Designing an antibody against the sulfur carrier protein ThiS

The binder, an antibody Fv, covers the last strand and C-terminal tail of ThiS from Lishizhenia, along with neighbouring strands and loops. Nothing here is measured in a laboratory: structures and outcomes alike come from computer prediction.

Target sequence: MKVKFNNTEVETSAQTVLAFLAEQGMENKTGIAVALNSSIVSKSNWSTQNIQEQDSIMVITATAGG

Starting design: VH: QVQLVQSGAEVKKPGSSVKVSCKASGGTFSDNAVSWVRQAPGQGLEWMGWIMPKFGVINYAQKFQGRVIITADESSNTAYMELNSLKSEDTAVYYCAKHDLKPTPSGEEYDFVPIDIWGQGTMVTVSS VL: DIVLTQTPLSLPVSLGDQASISCRSSQSLLNSNGNNLLHWYLQKPGQSPKLLIYKASNRFSGVPDRFSGSGSGTDFTLKISRVEAEDLGVYFCSQSYDLEELTFGAGTKLELK

Predicted structure:
């Protein structure tokens, strides 16, 4: 299926947020939040939150300051 | 330099609602997240939620989920916070505050910067 | 929620003193990128808070070098090498490790003896 990952279209066979993050090498990152479309998916829900064709996935990190 | 200018003080009755506006000048919200933080008289800071106007992503503090509505109008550079079912303990100064939001160099993440600019605050008094 | 415990809650000083304020987190604020997601704000009387220190030890633009932050994981310290009158007010630590639930410490009031 095709999804948007931070405004870039990517092809994935992942069925959940966690599986998608694992494909990106991010399943063990800390200090991040993940948005699915307009909503944050809490880390405890990554393994159960399904993704669908044309979903938008955004990884937000709290690393910088100006 | 970006400045955040909030709407004026309000006096409300219990059970009513208040909607506070926060307008950015000298820049736009398109590369920002906006937090709302309140401070009851003589008390500390309490985060209420944030919005990323460009992406339509909204996140509420668990304490305020169901009572607060945070919105933004990107065309007017204005964010809004509405608090419903007001009680006397909601008497506080309400601040908007901005976070920069930038893609990381790898492009795989968005960098969520700590609050760097605060509005002047809006006093909301809830009394019968 | 991540709880930030500040000590002391009130810190009386004379001008020219060194001041030290502690912030302890209920869990580590060190993320997988090696950043400590703990920040310090000053709220002067009658004003909005202002950012002083971000990511534990980085001074924000325009902040004097008499302010320094240190610490990692769960224990953080803000130091003022020589207190000036404009430094009086309430200091808050804040964490952004949990972007779903941002939290603040209760504050430390820096005030004249």

H: and L: mark the binder's heavy and light chains, each numbered sequentially, and residues without a prefix belong to the target. Each trial is compared with the parent, the best design so far, which stays unless a variant improves on it.

1. What do H:E109->Y, L:N35->T and L:L37->Y do together? Predicted affinity decreases sharply. In the third heavy loop, CDR-H3, tyrosine keeps glutamate's packing against M26, V59 and T61 but has no charge for the salt bridge with K29. L:Y37 gains a hydrogen bond to the A62 backbone while H:D111 loses one to T63, so several changes may contribute.

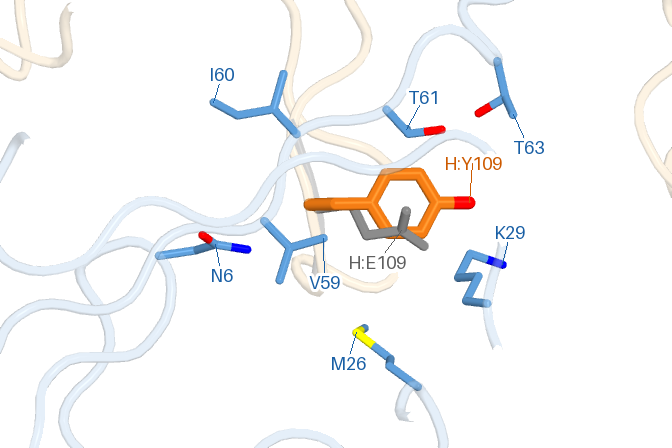
H:E109->Y near K29, V59 and T61, with the old side chain gray, the new one orange and target residues blue. Only one of the repeated predictions is pictured each time, with dashes for its possible hydrogen bonds; only those that persist from model to model count as bonds in the text.

2. What if H:E109->Y and L:N35->T come with H:W50->Y instead? The variant is predicted to bind worse. The K29 salt bridge disappears again, as does the hydrogen bond from L:N33 to that lysine. In CDR-H2, the smaller ring of H:Y50 only grazes I40, which tryptophan packs against.

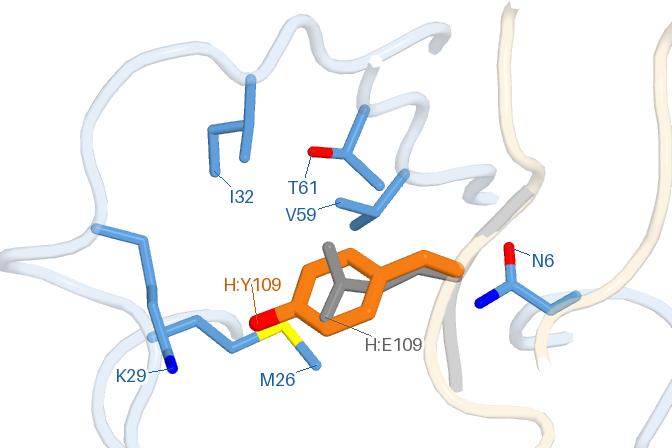
H:E109->Y beside M26, K29 and T61.

3. How do H:G107->F, H:D111->N and L:S32->R fare? They are predicted to impair binding. H:F107 gains a backbone hydrogen bond to N6, but H:N111 gives up aspartate's bonds to T63, and long L:R32 loses serine's bonds to T30. Short polar side chains may suit these threonines, provided their geometry matches.

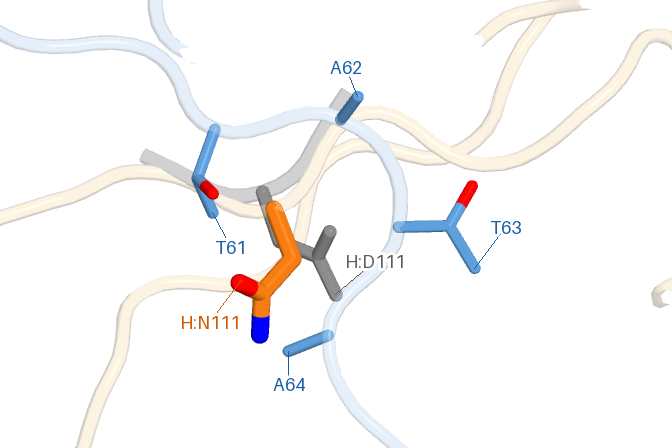
H:D111->N beside T61 and T63.

4. What follows from H:F112->K, L:N31->D and L:S96->N? They are predicted to be tolerated, with little change and no new parent. The pose shifts and position H:112 loses its hold on I60 and T61. H:L101 and H:K102 take over those contacts and L:D31 bonds to T63, which may compensate.

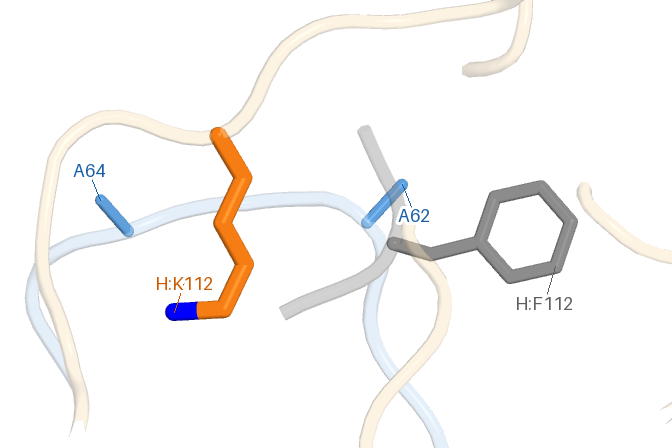
H:F112->K near A62 and A64, with the old binder laid onto the new pose.

5. And H:F55->L with H:G107->E and H:V113->I? This is expected to be a weaker binder. Leucine still meets M58, but H:E107 finds no steady partner and H:I113 keeps only G65 of valine's two contacts. Three consecutive CDR-H3 residues also lose packing, suggesting that the loop sits less snugly.

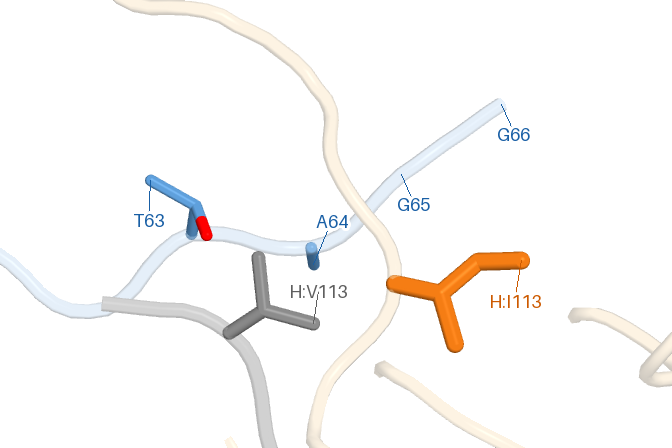
H:V113->I near A64 and G65, with the old binder laid onto the new pose.

6. What about H:I58->T, H:P105->M and H:V113->P? Predicted affinity increases, and this becomes the parent. Flexible, nonpolar H:M105 reaches F5 and N6, where proline had no steady contact. H:P113 leaves the tail and H:T58 only brushes the target. The pose shifts, dropping the K29 salt bridge while H:D100 bonds to T63 and H:L101 meets I60. The gain may come from this whole rearrangement.

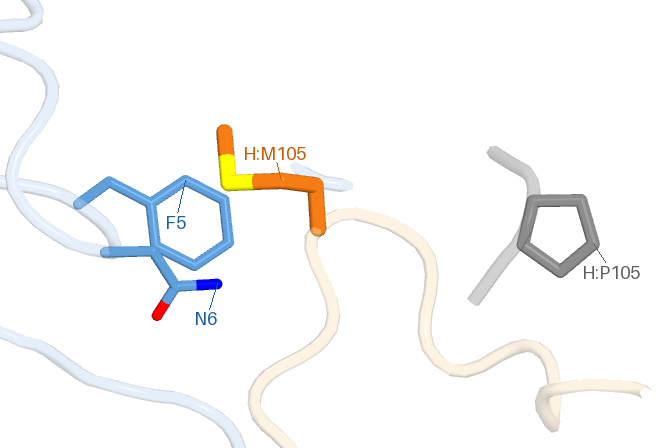
H:P105->M beside F5 and N6, with the old binder laid onto the new pose.

7. How does this parent respond to H:G56->Y, H:T58->L and H:K102->S? The combination is predicted to be very damaging, and no reliable complex is modelled. H:K102 bonds to T61 through its backbone, which serine could also do. A bulky ring replacing glycine near S38 might strain CDR-H2, but the cause is unresolved.

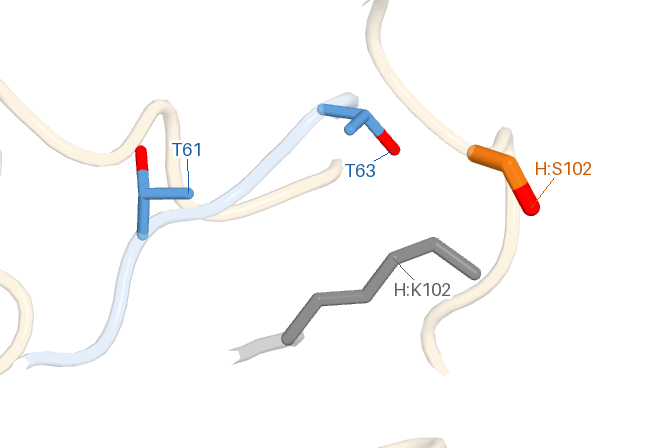
H:K102->S near T61 and T63, with the variant laid onto the parent's pose.

8. What happens with H:D100->N, H:P103->L and H:G107->D? The variant is predicted to bind far worse, and its placement is uncertain. In the parent, H:D100 bonds to T63 and H:P103 rests on M58. Replacing both a rigid proline and a flexible glycine could reshape the loop.

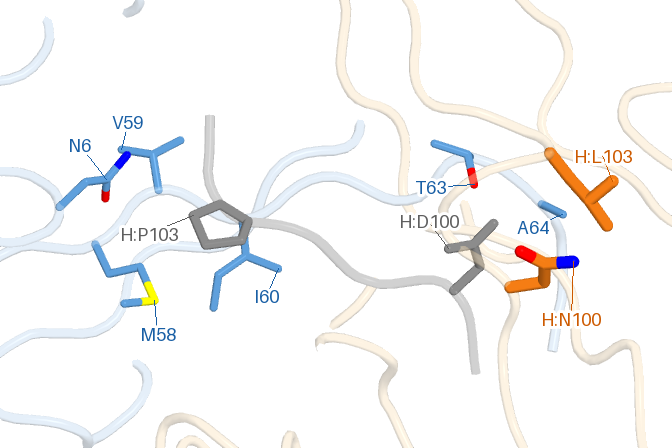
H:D100->N and H:P103->L near T63 and M58, with the variant laid onto the parent's pose.

9. What comes of H:E108->R, H:Y110->T and L:E100->P? Predicted affinity decreases steeply, leaving no trustworthy pose. Threonine lacks the ring that H:Y110 lays against T61 and T63. In CDR-L3, proline cannot offer glutamate's hydrogen bonds to S42 and the K43 backbone. Either loss could matter.

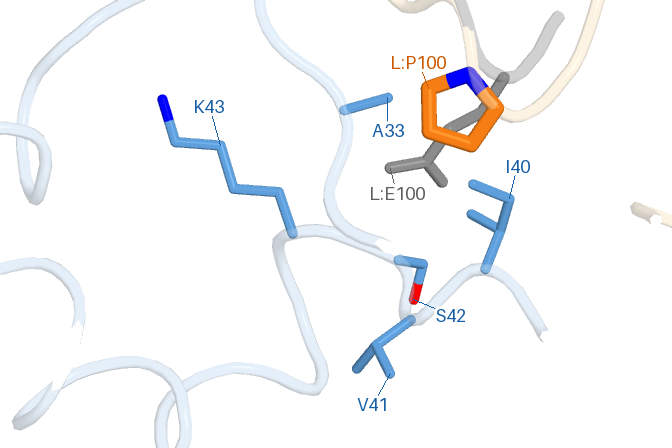
L:E100->P near I40, S42 and K43.

10. How do H:T104->I, H:F112->Y and L:K55->V turn out? They are predicted to improve binding and are carried forward. H:I104 keeps the backbone bonds to N6 and V59 while presenting a more hydrophobic side chain to V59 and T61. H:Y112 pairs its backbone with T63, and L:V55 trades a hydrogen bond for packing on A64. H:Y110 also bonds to G66, so better packing and a better-held tail may both help.

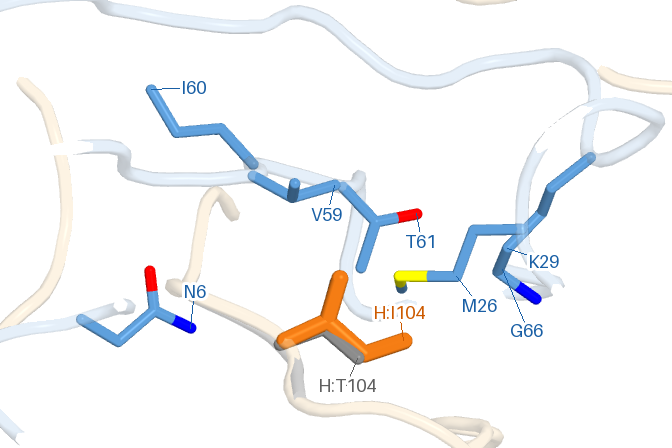
H:T104->I beside N6, V59 and T61.

11. What is the effect of H:F55->Y, H:K102->E and H:M105->P? The result is expected to be a much weaker binder. H:Y55 retains M58, and H:E102 keeps lysine's contacts despite the reversed charge. Restoring proline at H:105 abandons F5, and H:Y110 loses T61 and G66. This fits a useful role for methionine without isolating it.

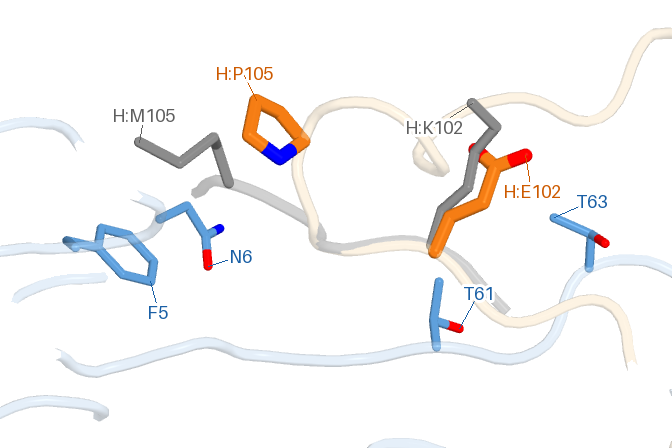
H:K102->E and H:M105->P near T61, T63, F5 and N6.

12. Where do H:D100->A, H:L101->F and H:P103->G lead? They are predicted to impair binding severely. The pose shifts, with H:A100 and H:G103 leaving the target and H:F101 coming off I60 and A62. Backbone bonds to T63, T61 and N6 are lost, perhaps because glycine loosens a stretch that proline held in shape.

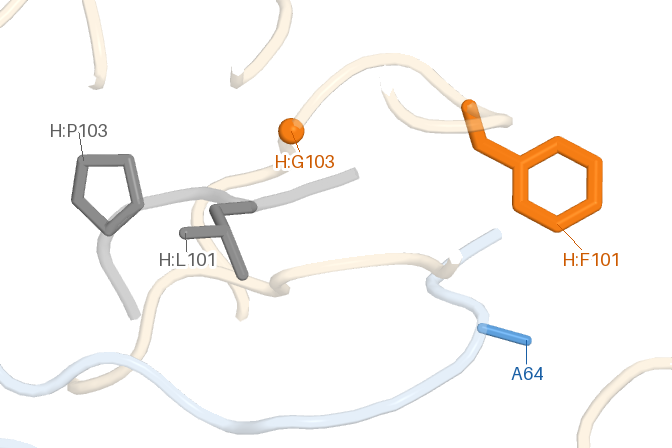
H:L101->F and H:P103->G with target A64, the old binder laid onto the new pose.

13. What if H:L101->F is joined by H:Y112->N and L:E100->Y? This set is predicted to be advantageous and becomes the parent. H:F101 now keeps leucine's place on I60 and A62, so phenylalanine alone is unlikely to explain the previous outcome. H:N112 retains the backbone bond to T63 and adds packing. L:Y100 extends glutamate's packing to A33 and V41, and hydrogen-bonds to W46 and the V34 and V41 backbones. A ring with a polar tip seems well matched to this mixed patch.

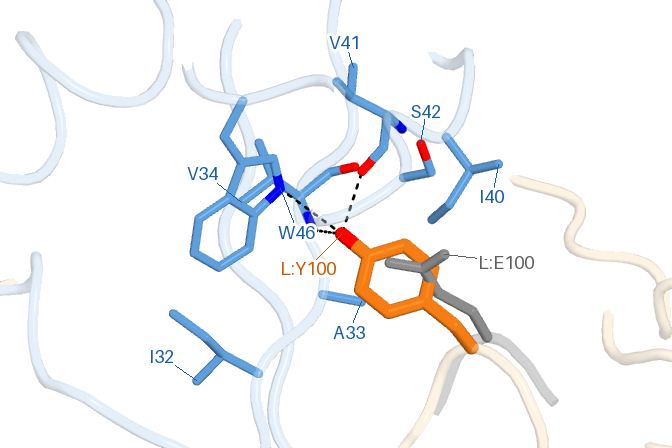
L:E100->Y among A33, V34, I40, V41 and W46.

14. How do H:I104->L, L:L99->T and L:Y100->M compare? Predicted affinity decreases greatly. H:L104 keeps its contacts and adds M26 and K29, so the light chain is the likelier cause. Small, polar L:T99 exchanges packing on I32, A33, I60 and T61 for a hydrogen bond, and L:M100 loses all of tyrosine's hydrogen bonds.

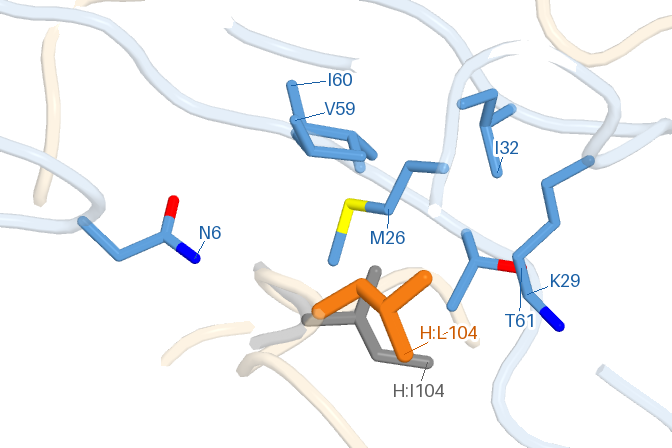
H:I104->L beside M26, K29, V59 and T61.

15. What do H:T58->D, H:P103->Y and H:P114->Q bring? The variant is predicted to bind worse. H:D58 stays peripheral and H:Y103 still covers N6 and M58, but H:Q114 leaves A64 and H:D100 loses its backbone bonds to T63. The two prolines may help by shaping the loop.

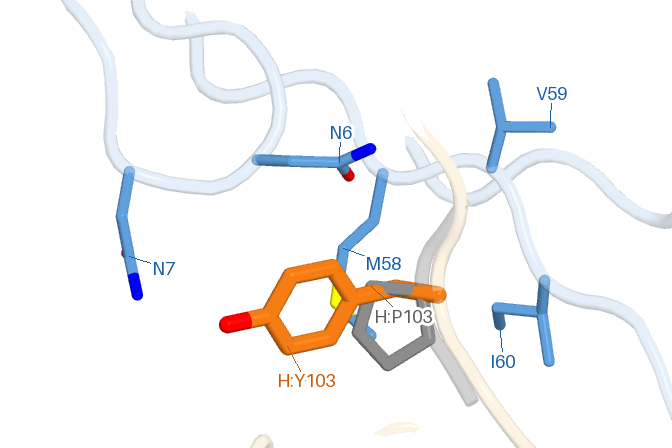
H:P103->Y beside N6 and M58.

16. What of H:P103->I, H:I104->V and L:L99->I? They are predicted to be highly damaging. All three retain their partners, so their own contacts do not explain the drop. Nearby, H:M105 loses F5 and H:N112 loses its backbone bond to T63, possibly reflecting a subtle change in loop shape.

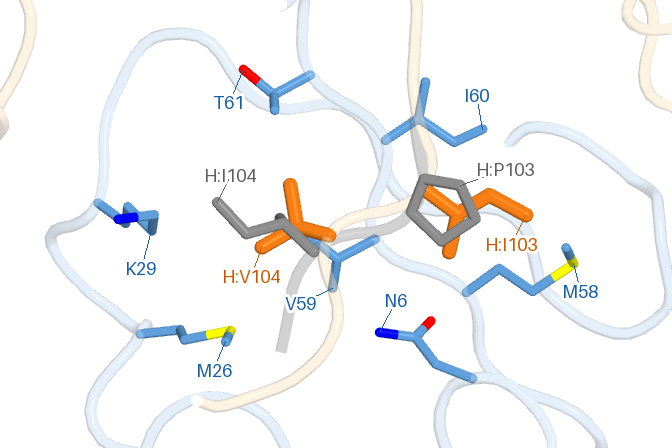
H:I104->V and H:P103->I near N6, M58, V59 and T61.

17. What results from H:G56->S, H:V57->H and H:P114->F? This is expected to be a far weaker binder. H:H57 gains M58 and a bond to the N37 backbone, but gives up valine's packing on S38. H:F55 also loses its bond to S38, and H:F114 leaves A64. Larger residues may fit these edges poorly.

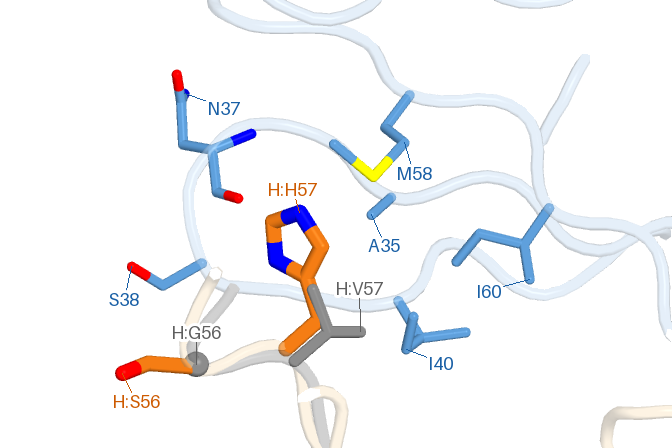
H:V57->H and H:G56->S near A35, N37, S38 and M58.

18. What happens with H:I104->P, H:Y110->D and L:Y100->F? They are predicted to impair binding greatly, and no dependable pose emerges. Proline lacks the backbone NH used in strand pairing, which may disrupt the bonds to V59. Aspartate removes the ring against T61 and T63, and phenylalanine lacks tyrosine's hydroxyl. Their effects cannot be separated.

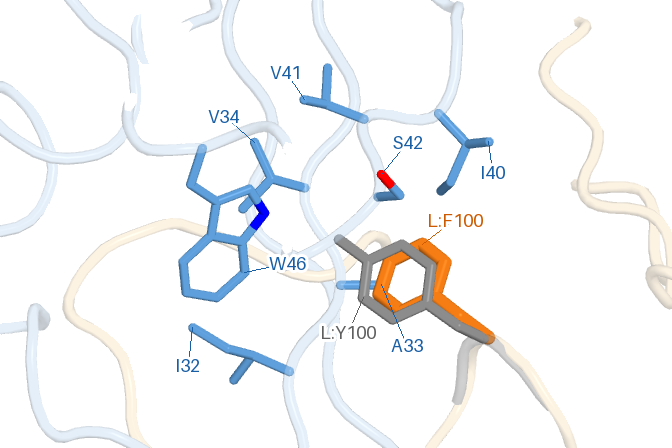
L:Y100->F near V34, V41 and W46, with the variant laid onto the parent's pose.

The best design comes from trial 13 and is predicted to bind far better than the start, with a confidently modelled interface. It carries H:I58->T, H:L101->F, H:T104->I, H:P105->M, H:F112->N, H:V113->P, L:K55->V and L:E100->Y.

Final design: VH: QVQLVQSGAEVKKPGSSVKVSCKASGGTFSDNAVSWVRQAPGQGLEWMGWIMPKFGVTNYAQKFQGRVIITADESSNTAYMELNSLKSEDTAVYYCAKHDFKPIMSGEEYDNPPIDIWGQGTMVTVSS VL: DIVLTQTPLSLPVSLGDQASISCRSSQSLLNSNGNNLLHWYLQKPGQSPKLLIYVASNRFSGVPDRFSGSGSGTDFTLKISRVEAEDLGVYFCSQSYDLYELTFGAGTKLELK

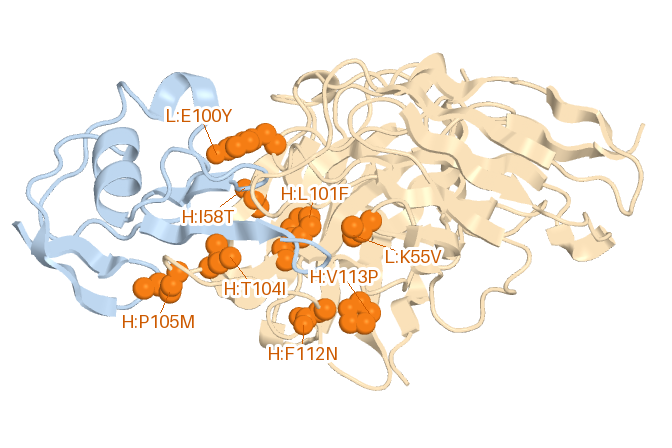
The final complex, with the target pale blue, the binder pale orange and side chains that differ from the start as orange spheres.

The predictions favor a CDR-H3 that runs along the target's last strand, with the backbones of H:D100, H:K102 and H:I104 paired to T63, T61 and V59. Hydrophobic side chains surround this pairing: H:F101 and L:L99 on I60, H:P103 and H:F55 on M58, H:I104 on V59, and H:M105 on F5. The favored design also holds the tail with H:Y110, H:N112 and light-chain asparagines, and places compact H:P114 and L:V55 on A64. The patch around I40, V41 and W46 appears to suit a hydrogen-bonding aromatic, L:Y100.

Since every trial combines substitutions, the cautions are inferences. The predictions argue against replacing the prolines at H:103 and H:114, putting proline at H:104 or H:105, enlarging H:G56, shrinking H:Y110, or giving up tyrosine at L:100.